# Designing a minibinder for a bacterial CDGSH protein

A leucine on one strand of the target offers a greasy foothold in a site otherwise rich in acidic and polar side chains. The target is a bacterial protein with a CDGSH-type iron-binding zinc finger domain, and the binder is a helical miniprotein of 64 residues.

Target sequence: MNKITIAKNGPYLITGKTKLVGVINSPGKDGVMQQNTVKTFETQDNYSLCRCGHSKNKPFCDGSHSTAHFDGTETANKAPYLDRVQVEQGDGFELLDDNRCAFGRFCHRKHGVEVWTLTEKSSNPSNKAEAIIGASACPSGRLTALVDSNLVEDEYEAVICVVEDPEKGVSAGLYVRGDVALDSAETGDYEQRNRLALCRCGASANKPFCDGSHVSIGFKDKS

Starting binder: MNILEFLKSLSDDQKAQFRKEMRRVKAQPGLSEAEKRAAVAAIMLKLGKVDPAEADFIAKQYFR

Co-folded model of the target and the binder:
């Protein structure tokens, strides 16, 4: 069972031989963000990932959370996704949005058009298709298209992605994809999602989830 | 009942009608957010698939 357990004021504890990769987010030729895997980490079956942002051996925990007196208090709303979303009505589908943005910018589509604009103009079939693709591409699971009473989700192998964002000059959080459970020693189980993005910079105001604070603080993995 | 369960309870014709009405309410000039919520809730209640509390909850998901 692939599982992430959040330690109180401490790291993410990973169990179940969960695959760990390093990825770079960068815009492609058409301006649409792409994710490229650049490394597969060699790990033990169980390992610990830095949540505090202070490890000298990132992405792995080295105990720095204790000496930094890391406050890992989890404040994120634990209600199910479908109870937390705002709904944008498109032509024959809905765009669901819980505002839990990891600043991935995958919702910016070809020619800079955003999924919300594409949803507004989704009577055009090309716009509708692009809106659905852009929603599914959101790495945090913030955006989901609801089409014909089905949530549109891509299928993923269970994986944890350690993210770099050279366009913003920062390191980003952890993207979690596929069948990976998320638990907390402090607050109990989170809803299992096909996509979520976790904070590893220590500064999110919506812990454990990424909220874009990594950009604000200039978070760098190599520091 | 969440938005997914509500939509699943509708026939294909009812879904098409509901989605058309949602686009109409979204685009209607001069309505406050509260007026838009009331319009959505009224549409849902007319379909008979939800009670007033469920209709209000889902309407708030469409319009703050």
């Amino acid at each position: 069972m692939n599982k992430i357990t959040i330690a109180k004021n401490g790291p993410y504890l990973i169990t179940g031989k969960t695959k760990l990769v390093g990825v770079i987010n960068s815009p492609g030729k058409d301006g649409v963000m792409q994710q490229n895997t650049v490394k597969t980490f060699e790990t033990q079956d169980n390992y610990s990932l830095c949540r505090c942002g202070h490890s000298k051996n990132k992405p792995f925990c080295d105990g720095s959370h204790s000496t930094a007196h890391f406050d890992g208090t989890e404040t994120a709303n634990k209600a199910p996704y479908l109870d937390r979303v705002q709904v944008e009505q498109g032509d024959g589908f809905e765009l669901l949005d819980d505002n839990r943005c990891a600043f991935g910018r995958f919702c910016h589509r070809k020619h800079g058009v955003e999924v919300w604009t594409l949803t507004e103009k989704s009577s055009n079939p090309s716009n509708k298709a692009e809106a659905i693709i852009g929603a599914s591409a959101c790495p945090s699971g913030r955006l989901t298209a609801l089409v014909d009473s089905n949530l549109v989700e891509d299928e993923y192998e269970a994986v944890i992605c350690v993210v770099e964002d050279p366009e913003k000059g920062v390191s980003a959080g952890l993207y979690v994809r596929g069948d990976v459970a998320l638990d907390s020693a402090e607050t109990g189980d989170y809803e299992q999602r096909n996509r979520l993005a976790l904070c590893r910079c220590g500064a999110s105001a919506n812990k454990p989830f990424c909220d874009g604070s990594h950009v604000s603080i200039g978070f760098k993995d190599k520091s | 009942m969440n938005i997914l369960e509500f939509l699943k309870s509708l026939s294909d014709d009812q879904k098409a009608q509901f989605r058309k009405e949602m686009r109409r309410v979204k685009a209607q000039p001069g309505l406050s957010e509260a007026e838009k919520r009331a319009a959505v809730a009224a549409i849902m209640l007319k379909l008979g698939k939800v009670d007033p509390a469920e209709a209000d909850f889902i309407a708030k998901q469409y319009f703050r």

That leucine is L146. Every target residue we discuss is numbered 82 or higher, so lower numbers always belong to the binder. All structures and binding effects here are computed by a structure prediction model, not measured. Each design adds mutations to the parent sequence, meaning the best one so far, and is compared with it.

## Design 1: R23E/Y62W

Checked in silico, R23E/Y62W looks like a downgrade. In helix 2, R23 forms a salt bridge with the target's D91, whereas E23 only grazes Q89 and G90. In helix 4, W62 stays against V87 and adds a hydrogen bond to Q89. Putting an acid near D91 plausibly costs more than that bond repays. The parent sequence stays.

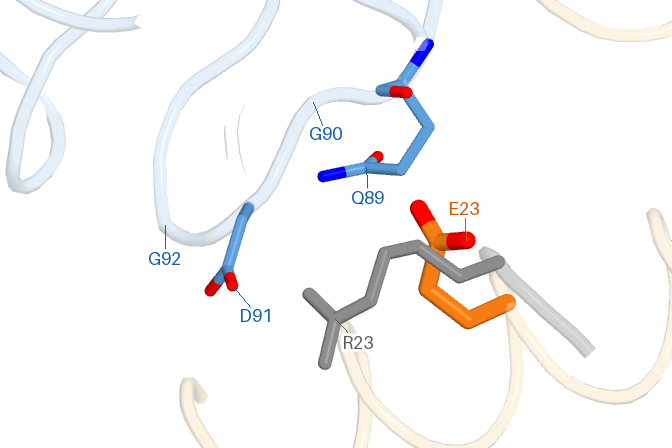
R23E near the target's Q89, G90, D91 and G92, with the old side chain gray, the new one orange and target residues blue. Dashes in these pictures mark polar contacts in a single prediction; the text goes by what most predictions agree on, which may be fewer bonds.

## Design 2: M22Y/F57W

Predicted binding for M22Y/F57W is weaker than for the parent sequence. Position 22 still rests on Q89 and position 57 on D83, but L7 loses its packing against L146, and R23 against D91. The larger rings may nudge the binder away from contacts elsewhere. Neither mutation is kept.

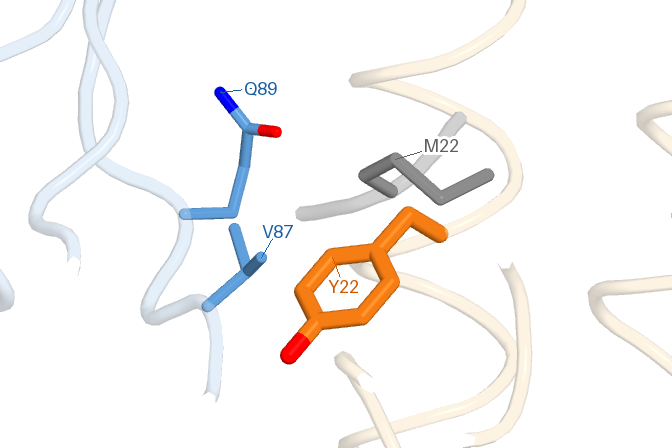
M22Y beside the target's V87 and Q89.

## Design 3: K15L/K20A

Here is what K15L/K20A does: it raises predicted affinity. Both mutations lie in helix 2. L15 gives up lysine's hydrogen bond to S149 and only brushes that residue, while position 20 has no lasting target contact either way. The gains appear elsewhere: L4 reaches L146, the L7 backbone hydrogen-bonds to S149, and R19 bonds to the G92 backbone. The binder may simply seat better. Both mutations enter the parent sequence.

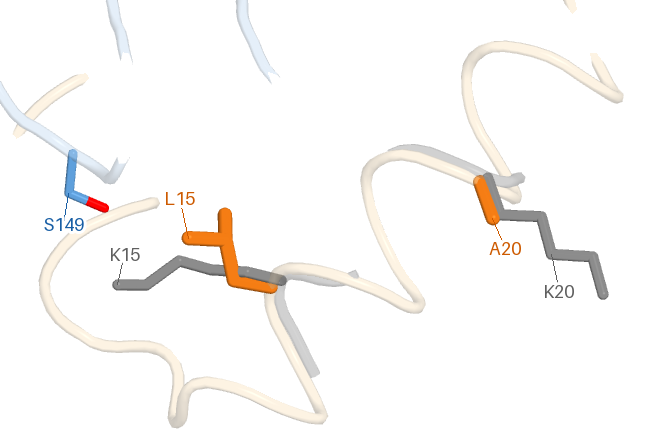
K15L and K20A, shown with the target's S149.

## Design 4: K8Q/D12P

In a word, the prediction for K8Q/D12P is better. Q8, in helix 1, keeps lysine's packing against the loop residue S149 and adds a hydrogen bond to its backbone, a natural job for an amide. R19 gains a bond to the L146 backbone, though L4 leaves S149. P12 has no stable target contact, but proline may steady the start of helix 2. We carry both forward.

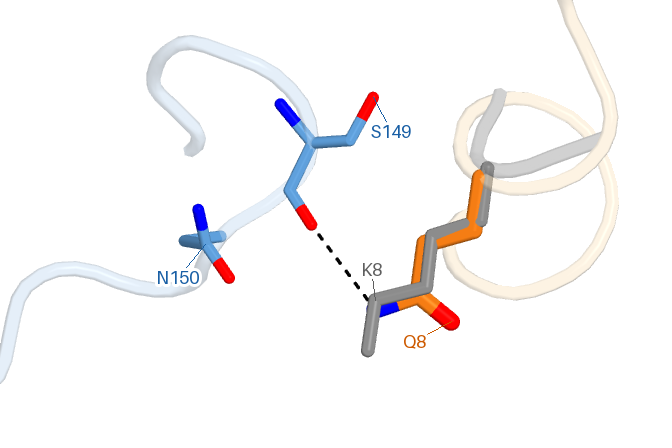
K8Q next to the target's S149 and N150.

## Design 5: Q61I/Y62H

The modelled affinity of Q61I/Y62H probably sinks far below that of the parent sequence, and the binder cannot be placed reliably. In the parent, Q61 hydrogen-bonds to the backbones of L82 and V85, while Y62 lies against V87 and Q89. Isoleucine has no polar group to make those bonds, and histidine offers a smaller, more polar ring. Either loss could matter, and both mutations are dropped.

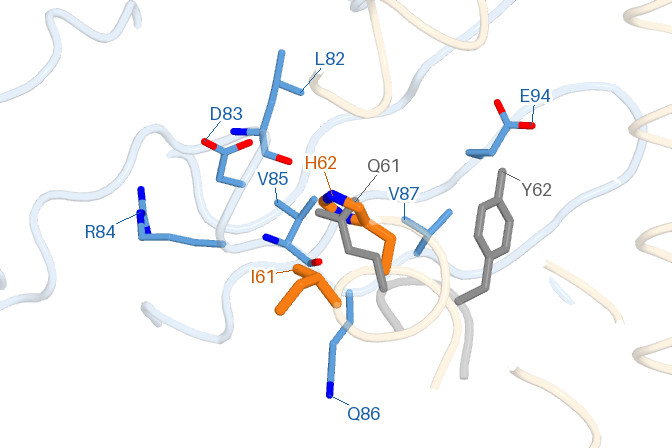
Q61I and Y62H laid onto the parent's pose, near the target's L82, V85 and V87.

## Design 6: L7I/Q28D

Evaluated computationally, L7I/Q28D looks like an upgrade. In helix 1, I7 retains the contact with L146 and trades a backbone hydrogen bond to S149 for packing against it. R19 gives up its bond to G92 and its packing on E94, and now lies against D148 and bonds to its backbone. The branched isoleucine may fit this corner better, although D28, in a loop without steady target contact, could contribute indirectly. Both join the parent sequence.

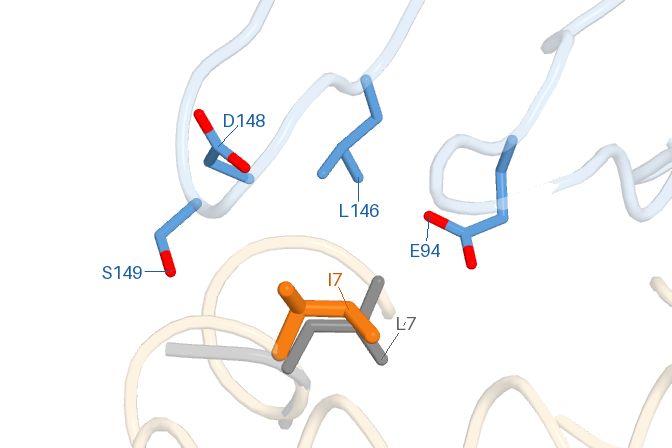
L7I among the target's E94, L146, D148 and S149.

## Design 7: L4F/F57Y

Computed binding strength for L4F/F57Y seems lower than for the parent sequence. F4 keeps leucine's contacts with L82, L146 and L151 and also reaches N150. Y57 replaces packing against D83 with hydrogen bonds to its side chain and backbone. However, Q8 loses its bond to S149, perhaps because the bulkier F4 displaces helix 1. Added contacts need not mean a better fit, and the parent is retained.

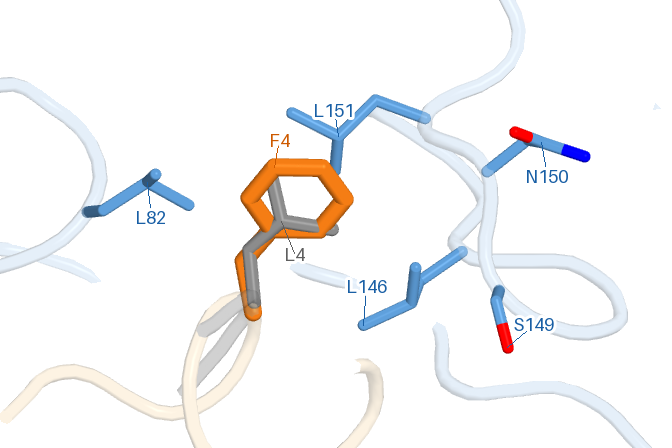
L4F with the target's L82, L146, S149, N150 and L151.

## Design 8: L4R/K26Y

The predicted effect of L4R/K26Y is a steep drop in affinity, with no trustworthy bound structure. L4R puts a charge against the leucine patch of L82, L146 and L151. K26Y removes the helix 2 lysine that, in the parent, forms salt bridges with E88 and E120 and bonds to the Q89 backbone. Both changes look chemically mismatched, so we cannot divide the blame. Neither is kept.

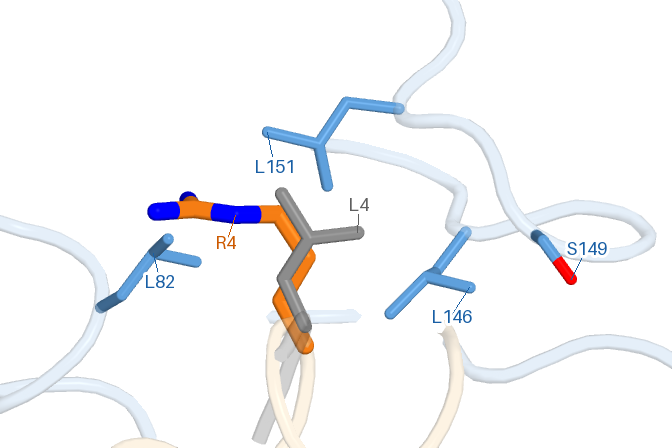
L4R laid onto the parent's pose, facing the target's L82, L146, S149 and L151.

## Design 9: I7L/P29G

Summed up in a word, I7L/P29G is predicted to be worse. Restoring leucine brings back the backbone bond to S149 in place of packing, and R19 returns from D148 to G92. This mirrors design 6 and suggests that isoleucine helps position R19. G29 has no steady target contact but may loosen its loop, so the test is not clean. The parent sequence stands.

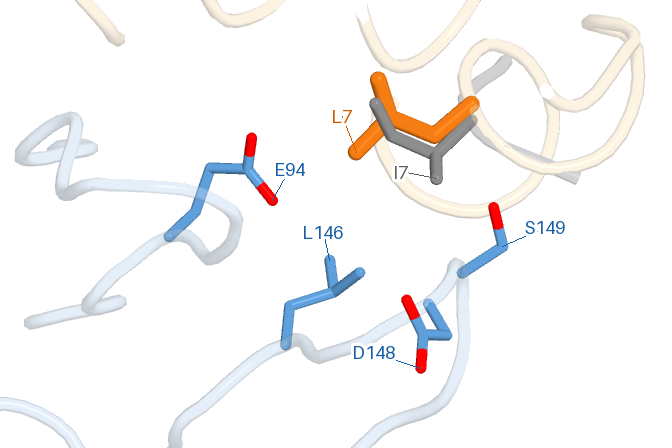
I7L near the target's E94, L146, D148 and S149.

## Design 10: S11T/M22I

The predicted affinity of S11T/M22I probably stays level with the parent sequence. Loop position 11 makes no lasting target contact with either side chain, and I22 rests on Q89 as methionine does. R19 picks up a bond to the G92 backbone without evident benefit. Position 22 seems to tolerate another aliphatic residue, but the parent is unchanged.

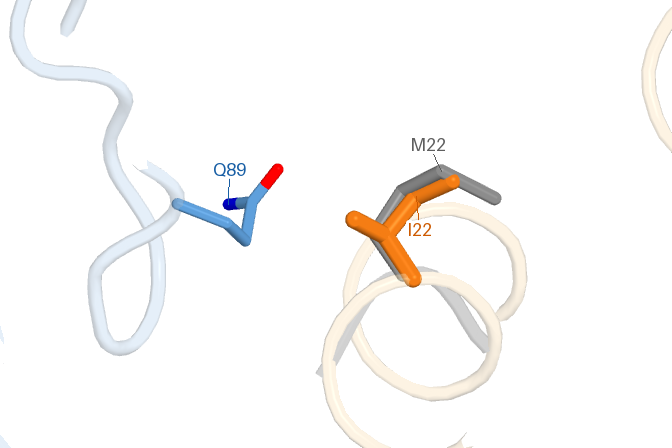
M22I against the target's Q89.

## Design 11: L15A/K26Y

Tested in silico, L15A/K26Y looks like a major downgrade. The binder shifts on the target. A15 loses the packing that L15 has by now established against D148, and Y26 merely skims V87 instead of pairing with E88 and E120. I7 and R19 both lose contacts with L146. Removing the lysine's charge is a likely cause, though the smaller A15 may share responsibility. Both are discarded.

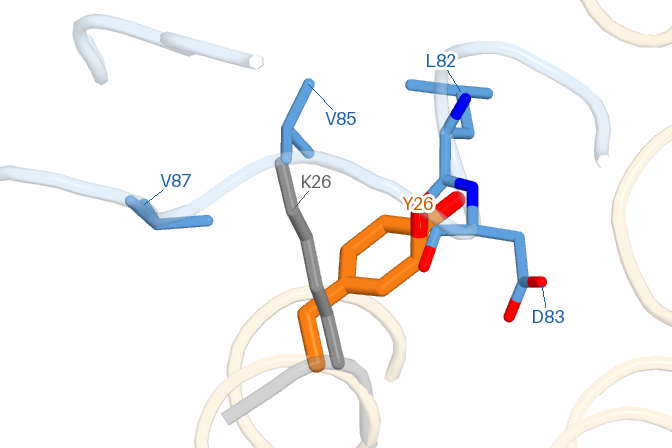
K26Y with the parent binder laid onto the new pose, near the target's L82, D83, V85 and V87.

## Design 12: I7V/Q61F

Modelled binding for I7V/Q61F seems much weaker than for the parent sequence. V7 preserves the contacts with L146 and S149. F61 keeps the backbone-to-backbone bond with V87 but loses glutamine's bonds to L82 and V85, and it settles on D83 while F57 loses that contact. Together with design 5, this suggests that position 61 needs its amide. We keep the parent.

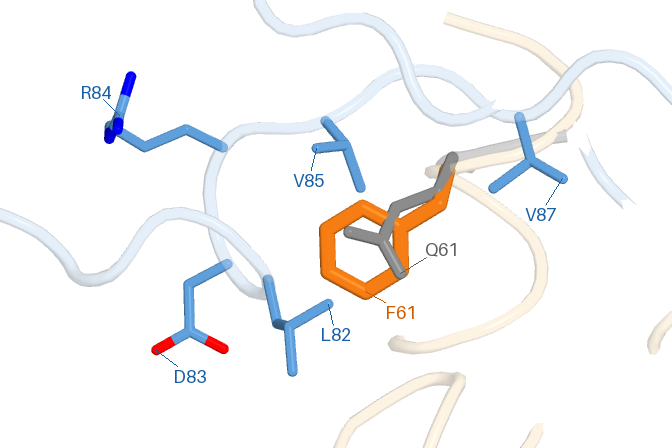
Q61F beside the target's L82, D83, R84, V85 and V87.

## Design 13: I3A/M22I

Here is the computed effect of I3A/M22I: it lowers affinity sharply. I22 again rests on Q89, and since it appears tolerated in design 10, suspicion falls on I3A. Yet I3 only grazes L82, and A3 only grazes V87, so direct contacts explain little. I3 may instead brace helix 1: in the variant, I7 slips from L146 to E94, L15 leaves D148, and R19 loses its bond to L146. Neither mutation is adopted.

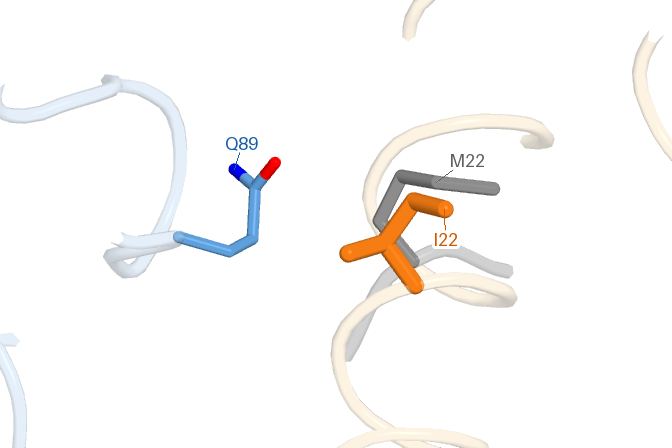
M22I alongside the target's Q89.

## Design 14: L4R/R19K

In brief, the prediction for L4R/R19K is much worse, and no dependable binding pose emerges. L4R again brings a charge to the leucine patch. In the parent, R19 forms a salt bridge with E94 and bonds to the backbones of L146 and D148. Lysine keeps the charge but lacks the broad guanidinium group that can serve several partners. Because L4R is present, the cost of R19K alone is unknown. The parent sequence remains.

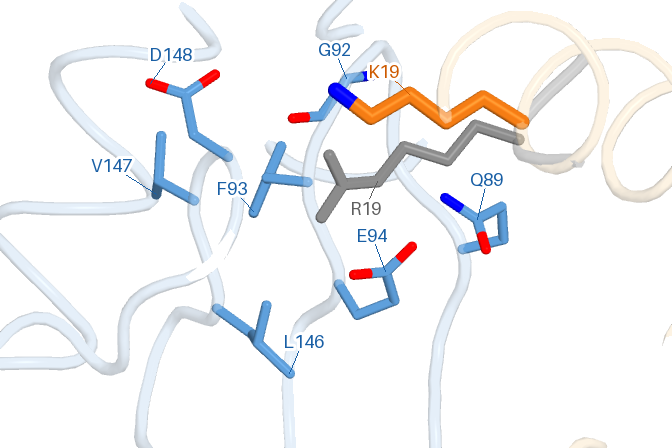
R19K laid onto the parent's pose, near the target's G92, E94, L146 and D148.

## Design 15: L15I/K26L

The computed affinity of L15I/K26L probably falls well below the parent sequence, with no convincing placement on the target. L15I reshapes the side chain that meets D148, and leucine at position 26 cannot pair with E88 or E120. Every design that replaces K26 fares much worse, which implicates the lysine, although each carries a second mutation. Both changes are rejected.

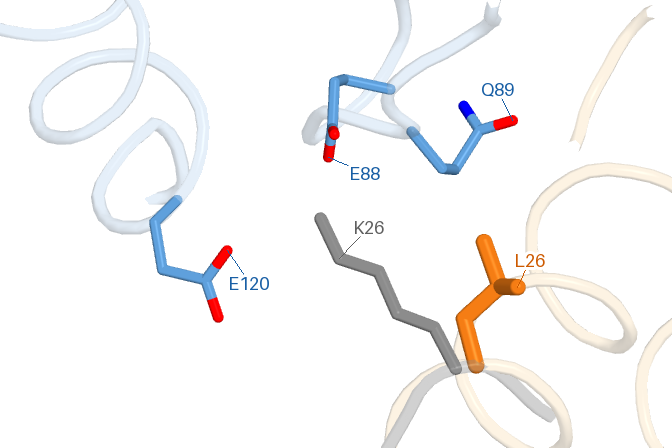
K26L laid onto the parent's pose, near the target's E88, Q89 and E120.

## What this target wants from a binder

The best sequence is design 6, which combines L7I/K8Q/D12P/K15L/K20A/Q28D. It is predicted to bind far better than the starting binder, with a confidently modelled interface.

Final binder: MNILEFIQSLSPDQLAQFRAEMRRVKADPGLSEAEKRAAVAAIMLKLGKVDPAEADFIAKQYFR

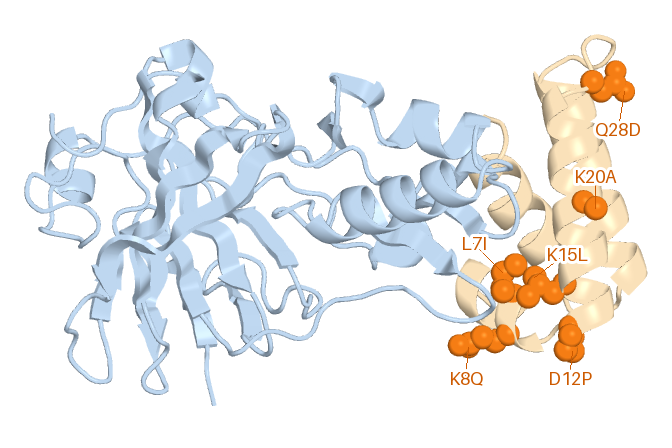
The final complex, with the target pale blue, the binder pale orange and side chains that differ from the start as orange spheres.

Along helix 1, the predictions favor aliphatic side chains against the target's leucines: L4 on L82, L146 and L151, and I7 on L146 and S149. Beside them, Q8 supplies an amide for the S149 backbone, and I3 seems worth keeping for support.

Along helix 2, they favor positive charge facing the target's acids, with R19 at E94, R23 near D91, and K26 at E88 and E120. L15 and a flexible or branched aliphatic residue at position 22 provide packing against D148 and Q89. In helix 4, they favor glutamine at position 61 for the backbones of L82 and V85, flanked by F57 on D83 and Y62 on V87.

The predictions argue against charge in the leucine patch, an acid at position 23, loss of K26 or the Q61 amide, a small residue at position 3, and larger rings at positions 4, 22 and 57. Because the mutations come in pairs, these preferences for individual positions remain inferences.